The starting design was a minibinder of 67 residues, folded into three helices and set against a phage tail assembly protein from an unclassified Paenibacillus (the target sequence may be a single domain of that protein).

Target: MEEYKLSKPIEFDGKKIESLSLNLEGLSGTDIMLCEQEFRDRCRPGEIVELIEVNKLFLSILAARAAKVPFDVLGALSAKDFCRITVEVQAFLAP

Starting design: SREREEIERVVNKLSEKLERIARAPVIDEDLVREAEELIERLRKLPGAEKLYRFFKSIYERVLRRFQ

Predicted structure:
């Protein structure tokens, strides 16, 4: 489990968030499949994404699940923190 | 660190370019050249070996669509 300290703390639902605890190693295959389903639910019907494994939306859904936070927390992050966190997820998925 | 920030910048740009190449109906030689340059930069960055191998394999898979 990695503690990711945000470069810019945010506020969500009246709570200050200064870090996210990413438990990527704790994700199961079922977690991945549920994240892919959530990703497809957020896409337009019939939208084709050729490379889901590099897609920022998909990676952010995985990050939210690994951190056990609502997805909207990821949307509230600064762009810098969002990009750094999604690269962490991407590095984890790399064989 | 400056190297980690560069890795993140390269990965973000490369992800965007590979999706564009994969979606195109015909090969886009300018995008392919740009992706190759980013992959080479990633290869030279310390700490990026797993990401380099990951993106290299995706790049090769994407290009096979045009053969």
């Amino acid at each position: 489990m990695e503690e990711y300290k945000l470069s810019k703390p945010i506020e969500f639902d009246g709570k200050k968030i200064e870090s996210l605890s990413l438990n990527l190693e704790g994700l199961s295959g079922t977690d991945i499949m549920l994240c892919e389903q959530e990703f497809r639910d957020r896409c337009r019907p019939g939208e084709i994404v050729e490379l889901i494994e590099v897609n920022k939306l998909f990676l952010s859904i995985l990050a939210a699940r690994a951190a056990k936070v609502p997805f909207d927390v990821l949307g509230a992050l600064s762009a810098k923190d969002f990009c750094r966190i999604t690269v962490e997820v991407q590095a984890f998925l790399a064989p | 660190s400056r190297e980690r920030e560069e890795i993140e910048r390269v990965v973000n740009k490369l992800s965007e370019k590979l999706e564009r190449i994969a979606r195109a109906p015909v090969i886009d030689e300018d995008l392919v050249r740009e992706a190759e340059e980013l992959i080479e930069r990633l290869r030279k960055l310390p700490g990026a070996e797993k990401l380099y191998r990951f993106f290299k394999s995706i790049y090769e898979r994407v290009l096979r669509r045009f053969q």

The binder's first helix ran from the target's Arg84 and Val87 across to its Glu50 and Leu51. The third helix lay alongside, laying Phe54 against the target's Val54 and Gln90 and pairing arginines with the target's Glu50 and Glu53. All structures and changes in binding described here were computed, and none was measured.

## Step 1: Position 23

The first edit took arginine 23 to valine, at the end of the first helix, where the arginine hydrogen-bonded to the backbone of the target's Ile48. On this edit, predicted binding improved, and the variant became the running best. Valine rested against the target's Glu50, and the binder's Glu19 gained contact with the target's Val49. A shorter side chain may have let the helix settle closer to this loop.

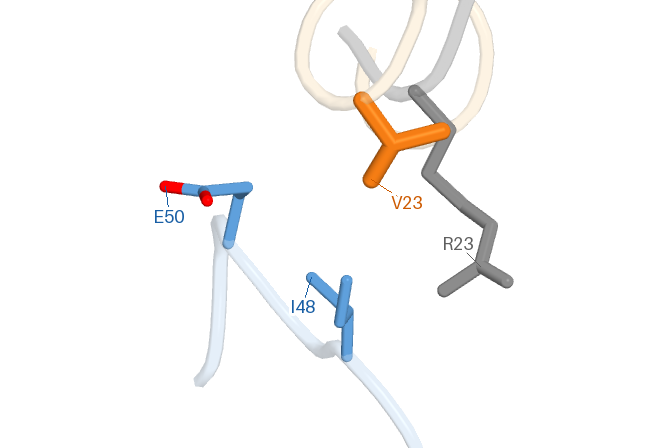
Arginine 23 to valine near the target's Ile48 and Glu50, with the old side chain in gray, the new one in orange and target residues in blue. Throughout, dashed lines are the polar contacts of just the one model drawn; the text counts only contacts that most of the models share.

## Step 2: Positions 39 and 55

This step changed isoleucine 39 to leucine and phenylalanine 55 to histidine. Ile39, in the second helix, had no lasting target contact, while Phe55 touched the target's Val54 and Gln90. The changes seemed to do nothing to predicted binding and were dropped. Histidine and the binder's Ser15 both hydrogen-bonded to Gln90, but Glu19 lost contact with the target's Val49 and Glu50, so gains and losses may have cancelled.

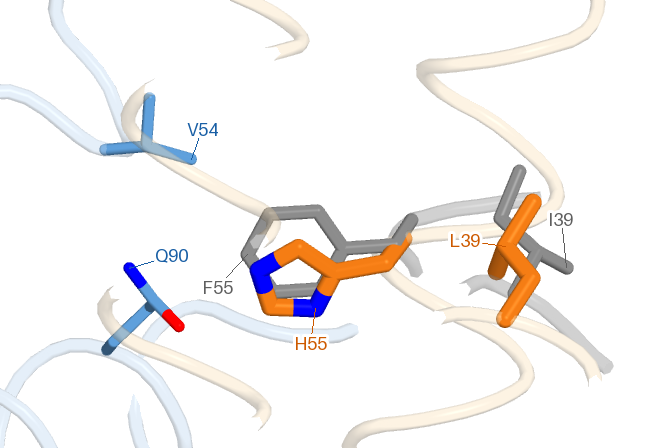
Phenylalanine 55 to histidine and isoleucine 39 to leucine, with the target's Val54 and Gln90.

## Step 3: Position 58

Next came isoleucine 58 to valine, at a third-helix site touching the target's Leu51 and Glu53. Judged against the running best, it conferred improved binding in the model and was kept. Valine still reached Leu51, and the binder's Phe54 gained contact with the target's Val54. Trimming one carbon perhaps gave that ring room to settle.

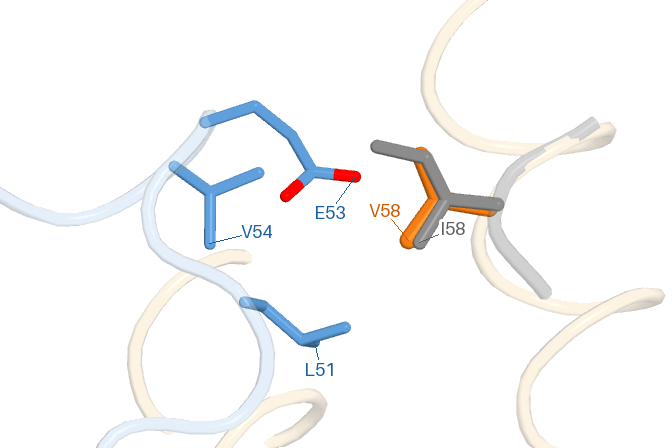
Isoleucine 58 to valine, with the target's Leu51, Glu53 and Val54.

## Step 4: Positions 5 and 12

The edits were glutamate 5 to aspartate and asparagine 12 to lysine. Glu5 formed a salt bridge with the target's Lys80, and Asn12 hydrogen-bonded to the target's Lys56. For this variant, computed affinity declined, and it was discarded. Aspartate paired with the target's Arg84 instead, lysine found no stable partner, and the binder's Glu8 left the target's Val87. A positive charge facing Lys56 is a plausible culprit, though neither edit was tested alone.

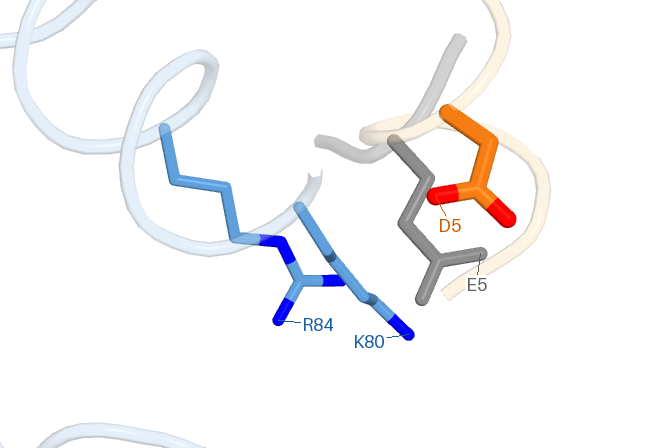
Glutamate 5 to aspartate, with the target's Lys80 and Arg84.

## Step 5: Positions 18 and 22

This step changed leucine 18 to glutamine and alanine 22 to tyrosine. Leu18 only grazed the target's Leu51, while Ala22 sat against both Leu51 and Glu50. The pair appeared to impair predicted binding severely and was rejected. The model could no longer place the binder reliably, so any reason is tentative. Tyrosine may have been too large for the gap, or glutamine may have disturbed the binder's own packing.

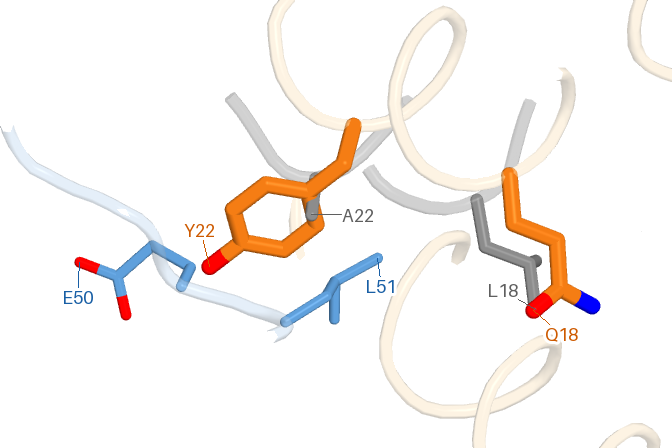
Alanine 22 to tyrosine and leucine 18 to glutamine, with the target's Glu50 and Leu51.

## Step 6: Position 11

The edit was valine 11 to alanine, where the first helix leaned on the target's Val87. The likely effect, as modelled, was stronger binding, and it was carried forward. Alanine still touched Val87. The binder's Leu51 now reached it too, Lys50 met the target's Ala91, and Ser15 hydrogen-bonded to the target's Gln90, although Phe55 lost its contacts. Less bulk probably let the binder reseat against this target helix.

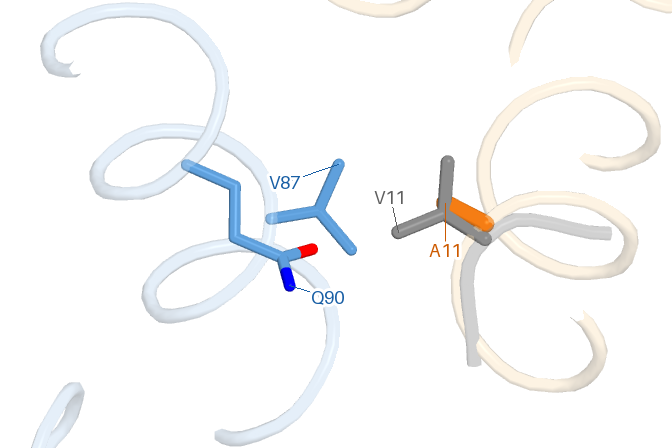
Valine 11 to alanine, with the target's Val87 and Gln90.

## Step 7: Position 5

Changing glutamate 5 to arginine reversed the charge that paired with the target's Lys80. Predicted binding was unaffected, and the running best stood. Arginine made no lasting contact, which suggests that this peripheral salt bridge contributed little.

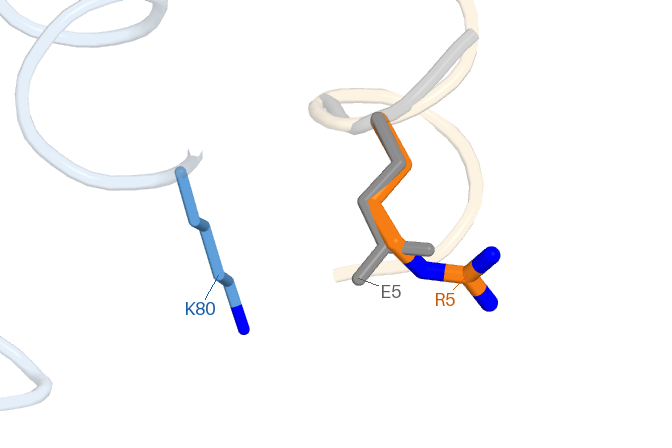
Glutamate 5 to arginine, with the target's Lys80.

## Step 8: Position 53

The edit was arginine 53 to aspartate, in the third helix. The arginine hydrogen-bonded to the backbone of Pro95, the last residue of the target chain shown. The change seemed to hurt predicted binding and was set aside. Aspartate only brushed the target's Ala94 and Pro95, and Glu19 lost contact with the target's Val49 and Glu50. A short acid cannot donate that hydrogen bond, which may explain the decline.

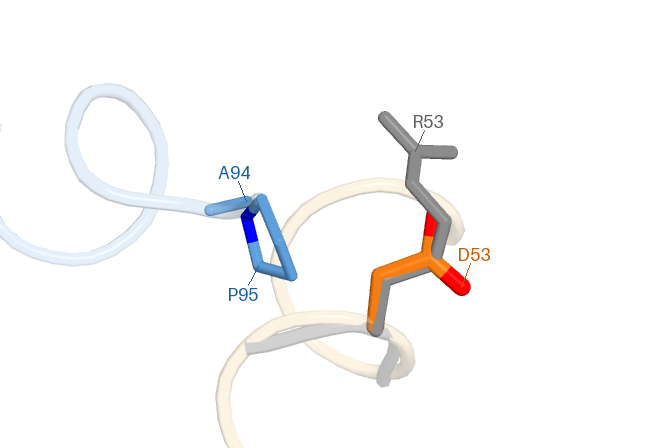
Arginine 53 to aspartate, with the target's Ala94 and Pro95.

## Step 9: Position 15

Next was serine 15 to aspartate, midway along the first helix. The serine touched the target's Val54 and hydrogen-bonded to its Gln90. Against the running best, the edit conferred improved binding in the prediction and was adopted. Aspartate held both contacts and added a salt bridge to the target's Lys56. A polar group with more reach seems to suit this spot, though the charge itself need not be the reason.

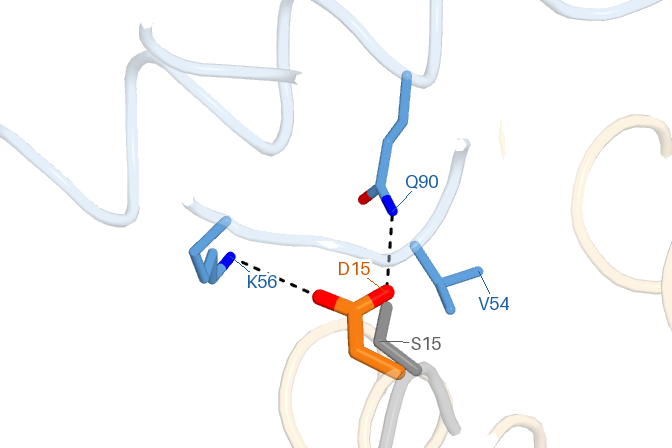
Serine 15 to aspartate, with the target's Val54, Lys56 and Gln90.

## Step 10: Positions 4, 8, 23 and 32

This step combined arginine 4 to glutamate, glutamate 8 to valine, valine 23 to serine and valine 32 to alanine. On the target, Arg4 paired with Glu88, Glu8 paired with Arg84, and Val23 touched Glu50; Val32 had no regular partner. For this variant, computed affinity improved, and all four edits were kept.

Glu4 took over the salt bridge to Arg84, while Val8 lay against the target's Cys83, Arg84 and Val87. Ser23 just skimmed Glu50, and Ala32 stayed clear. Covering a hydrophobic patch while still pairing with Arg84 is an attractive explanation, but no single edit can take the credit.

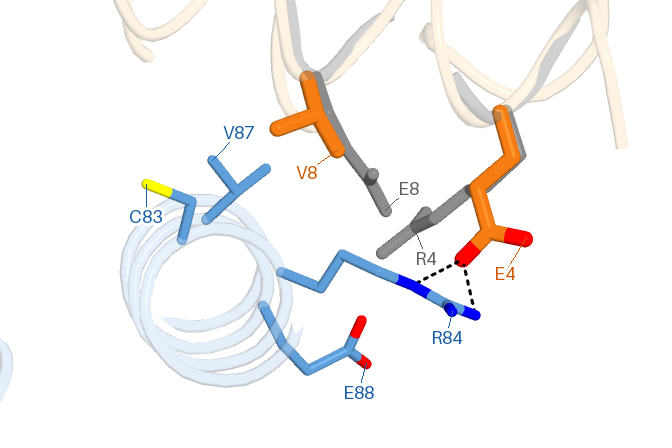
Glutamate 8 to valine and arginine 4 to glutamate, with the target's Cys83, Arg84, Val87 and Glu88.

## Step 11: Position 8

The edit was valine 8 to tryptophan, over the target's Cys83, Arg84 and Val87. It appeared to impair binding in the model, so valine stayed. Tryptophan touched Arg84 and Val87 but missed Cys83. The binder's Glu4 lost its salt bridge, and distant Glu19 slipped off the target's Val49 and Glu50, as if the large ring had shifted the whole helix.

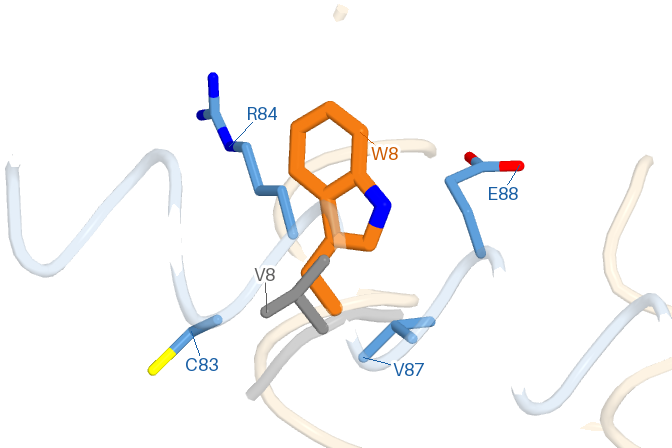
Valine 8 to tryptophan, with the target's Cys83, Arg84, Val87 and Glu88.

## Step 12: Position 25

This step took proline 25 to lysine, in a binder loop with no persistent target contact. Predicted binding got neither stronger nor weaker, and the edit was left behind. Lysine also engaged nothing, as would be expected away from the interface.

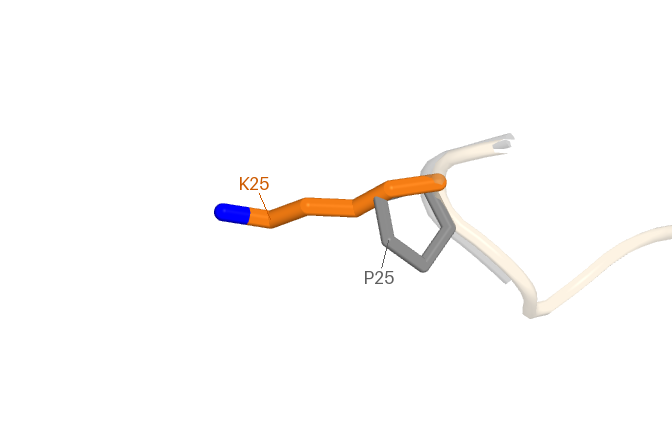
Proline 25 to lysine, with no target residue close enough to draw.

## Step 13: Positions 45 and 51

The edits were leucine 45 to valine and leucine 51 to valine. Leu45 sat in a loop off the interface, while the binder's Leu51 touched the target's Val87, Gln90 and Ala91. With these edits, modelled binding improved, giving a new running best. Val51 kept Val87 and Ala91, and Phe55 regained Gln90, but Arg53 stopped resting on the target's Pro95 and Val58 left the target's Leu51. These mixed shifts do not clearly explain the gain or assign it to either edit.

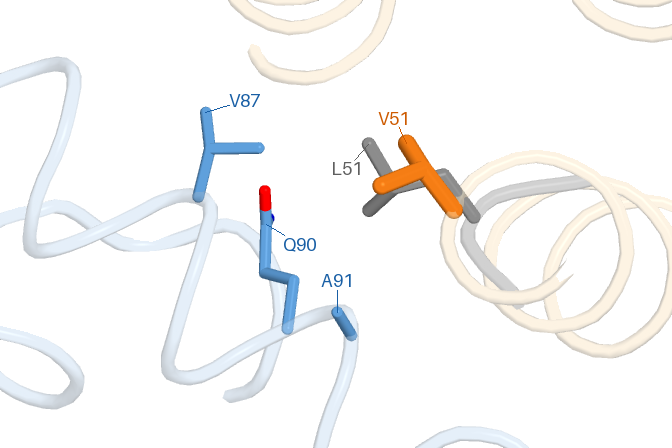
Leucine 51 to valine, with the target's Val87, Gln90 and Ala91.

## Step 14: Position 54

Next came phenylalanine 54 to isoleucine. The ring nestled among the target's Glu53, Val54, Gln90, Leu93 and Ala94. The change seemed to hurt predicted binding badly and was rejected. Isoleucine reached only the target's Ala94 and Pro95, and the binder's Val51 lost the target's Val87. A shorter, branched side chain probably could not fill the space the ring had occupied.

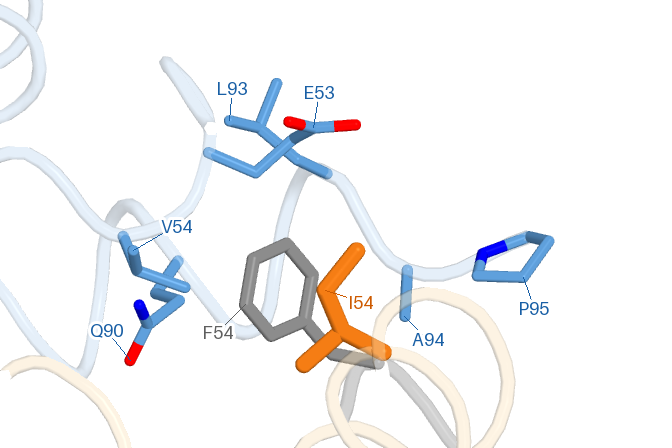
Phenylalanine 54 to isoleucine, with the target's Glu53, Val54, Gln90, Leu93, Ala94 and Pro95.

## Step 15: Position 15

The edit was aspartate 15 to leucine, replacing the residue that touched the target's Val54 and bonded to its Lys56 and Gln90. Judged against the running best, it conferred sharply diminished binding in the model and was discarded. No dependable binding arrangement emerged. Leucine resembles aspartate in shape but cannot hydrogen-bond through its side chain, so it may have left those polar partners unsatisfied.

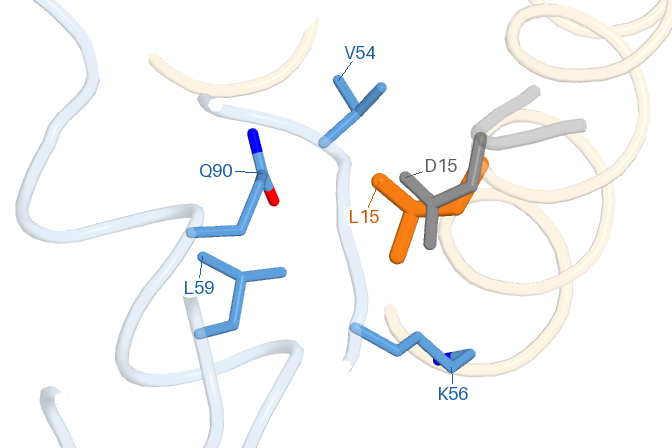
Aspartate 15 to leucine, with the target's Val54, Lys56, Leu59 and Gln90.

## Step 16: Positions 15 and 65

This step changed aspartate 15 to asparagine, again beside the target's Val54, Lys56 and Gln90, and arginine 65 to lysine, where the third helix paired with the target's Glu50. Computed affinity held steady, and the running best remained. Lysine preserved its salt bridge. Asparagine lost the one to Lys56 but kept Val54 and the hydrogen bond to Gln90, suggesting that polarity and fit mattered more here than charge.

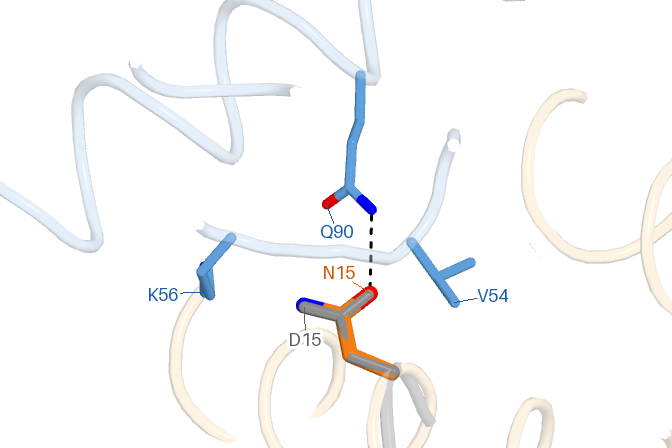
Aspartate 15 to asparagine, with the target's Val54, Lys56 and Gln90.

## Step 17: Position 65

Changing arginine 65 to isoleucine removed the charge facing the target's Glu50. It appeared to have no effect on predicted binding and was not kept. Isoleucine made no lasting contact, and Glu5 also lost the target's Lys80, so both salt bridges looked dispensable.

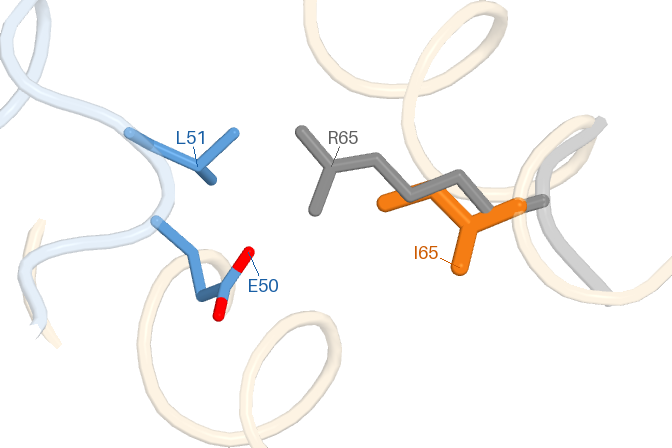
Arginine 65 to isoleucine, with the target's Glu50 and Leu51.

## What this target wants

The best design was the one from step 13, with far better predicted binding than the start and a confidently modelled interface. It carried the new residues Glu4, Val8, Ala11, Asp15, Ser23, Ala32, Val45, Val51 and Val58.

Final design: SREEEEIVRVANKLDEKLERIASAPVIDEDLAREAEELIERLRKVPGAEKVYRFFKSVYERVLRRFQ

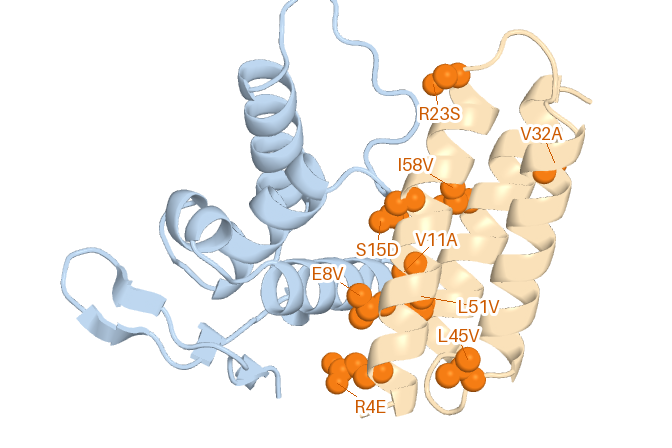
The final complex, with the target in pale blue, the binder in pale orange and side chains that differ from the start as orange spheres.

The predictions favored an aromatic ring at binder position 54, against the target's Val54, Leu93 and Ala94, and a compact polar residue at 15, aspartate or probably asparagine, bonding to the target's Gln90. Around these they favored small hydrophobic side chains: alanine at 11 and valine at 58, and, on evidence partly from combined edits, valine at 8 and 51 over the target's Val87. Arginine at 53 suited the backbone of the target's Pro95, while the outlying salt bridges from 5 and 65 were optional.

The predictions argued against leucine at 15, isoleucine at 54, an acid at 53 and great bulk at 8. Less certainly, because they came in paired edits, they also disfavored lysine at 12, facing the target's Lys56, and a large residue at 22 or a polar one at 18, beside the target's Leu51.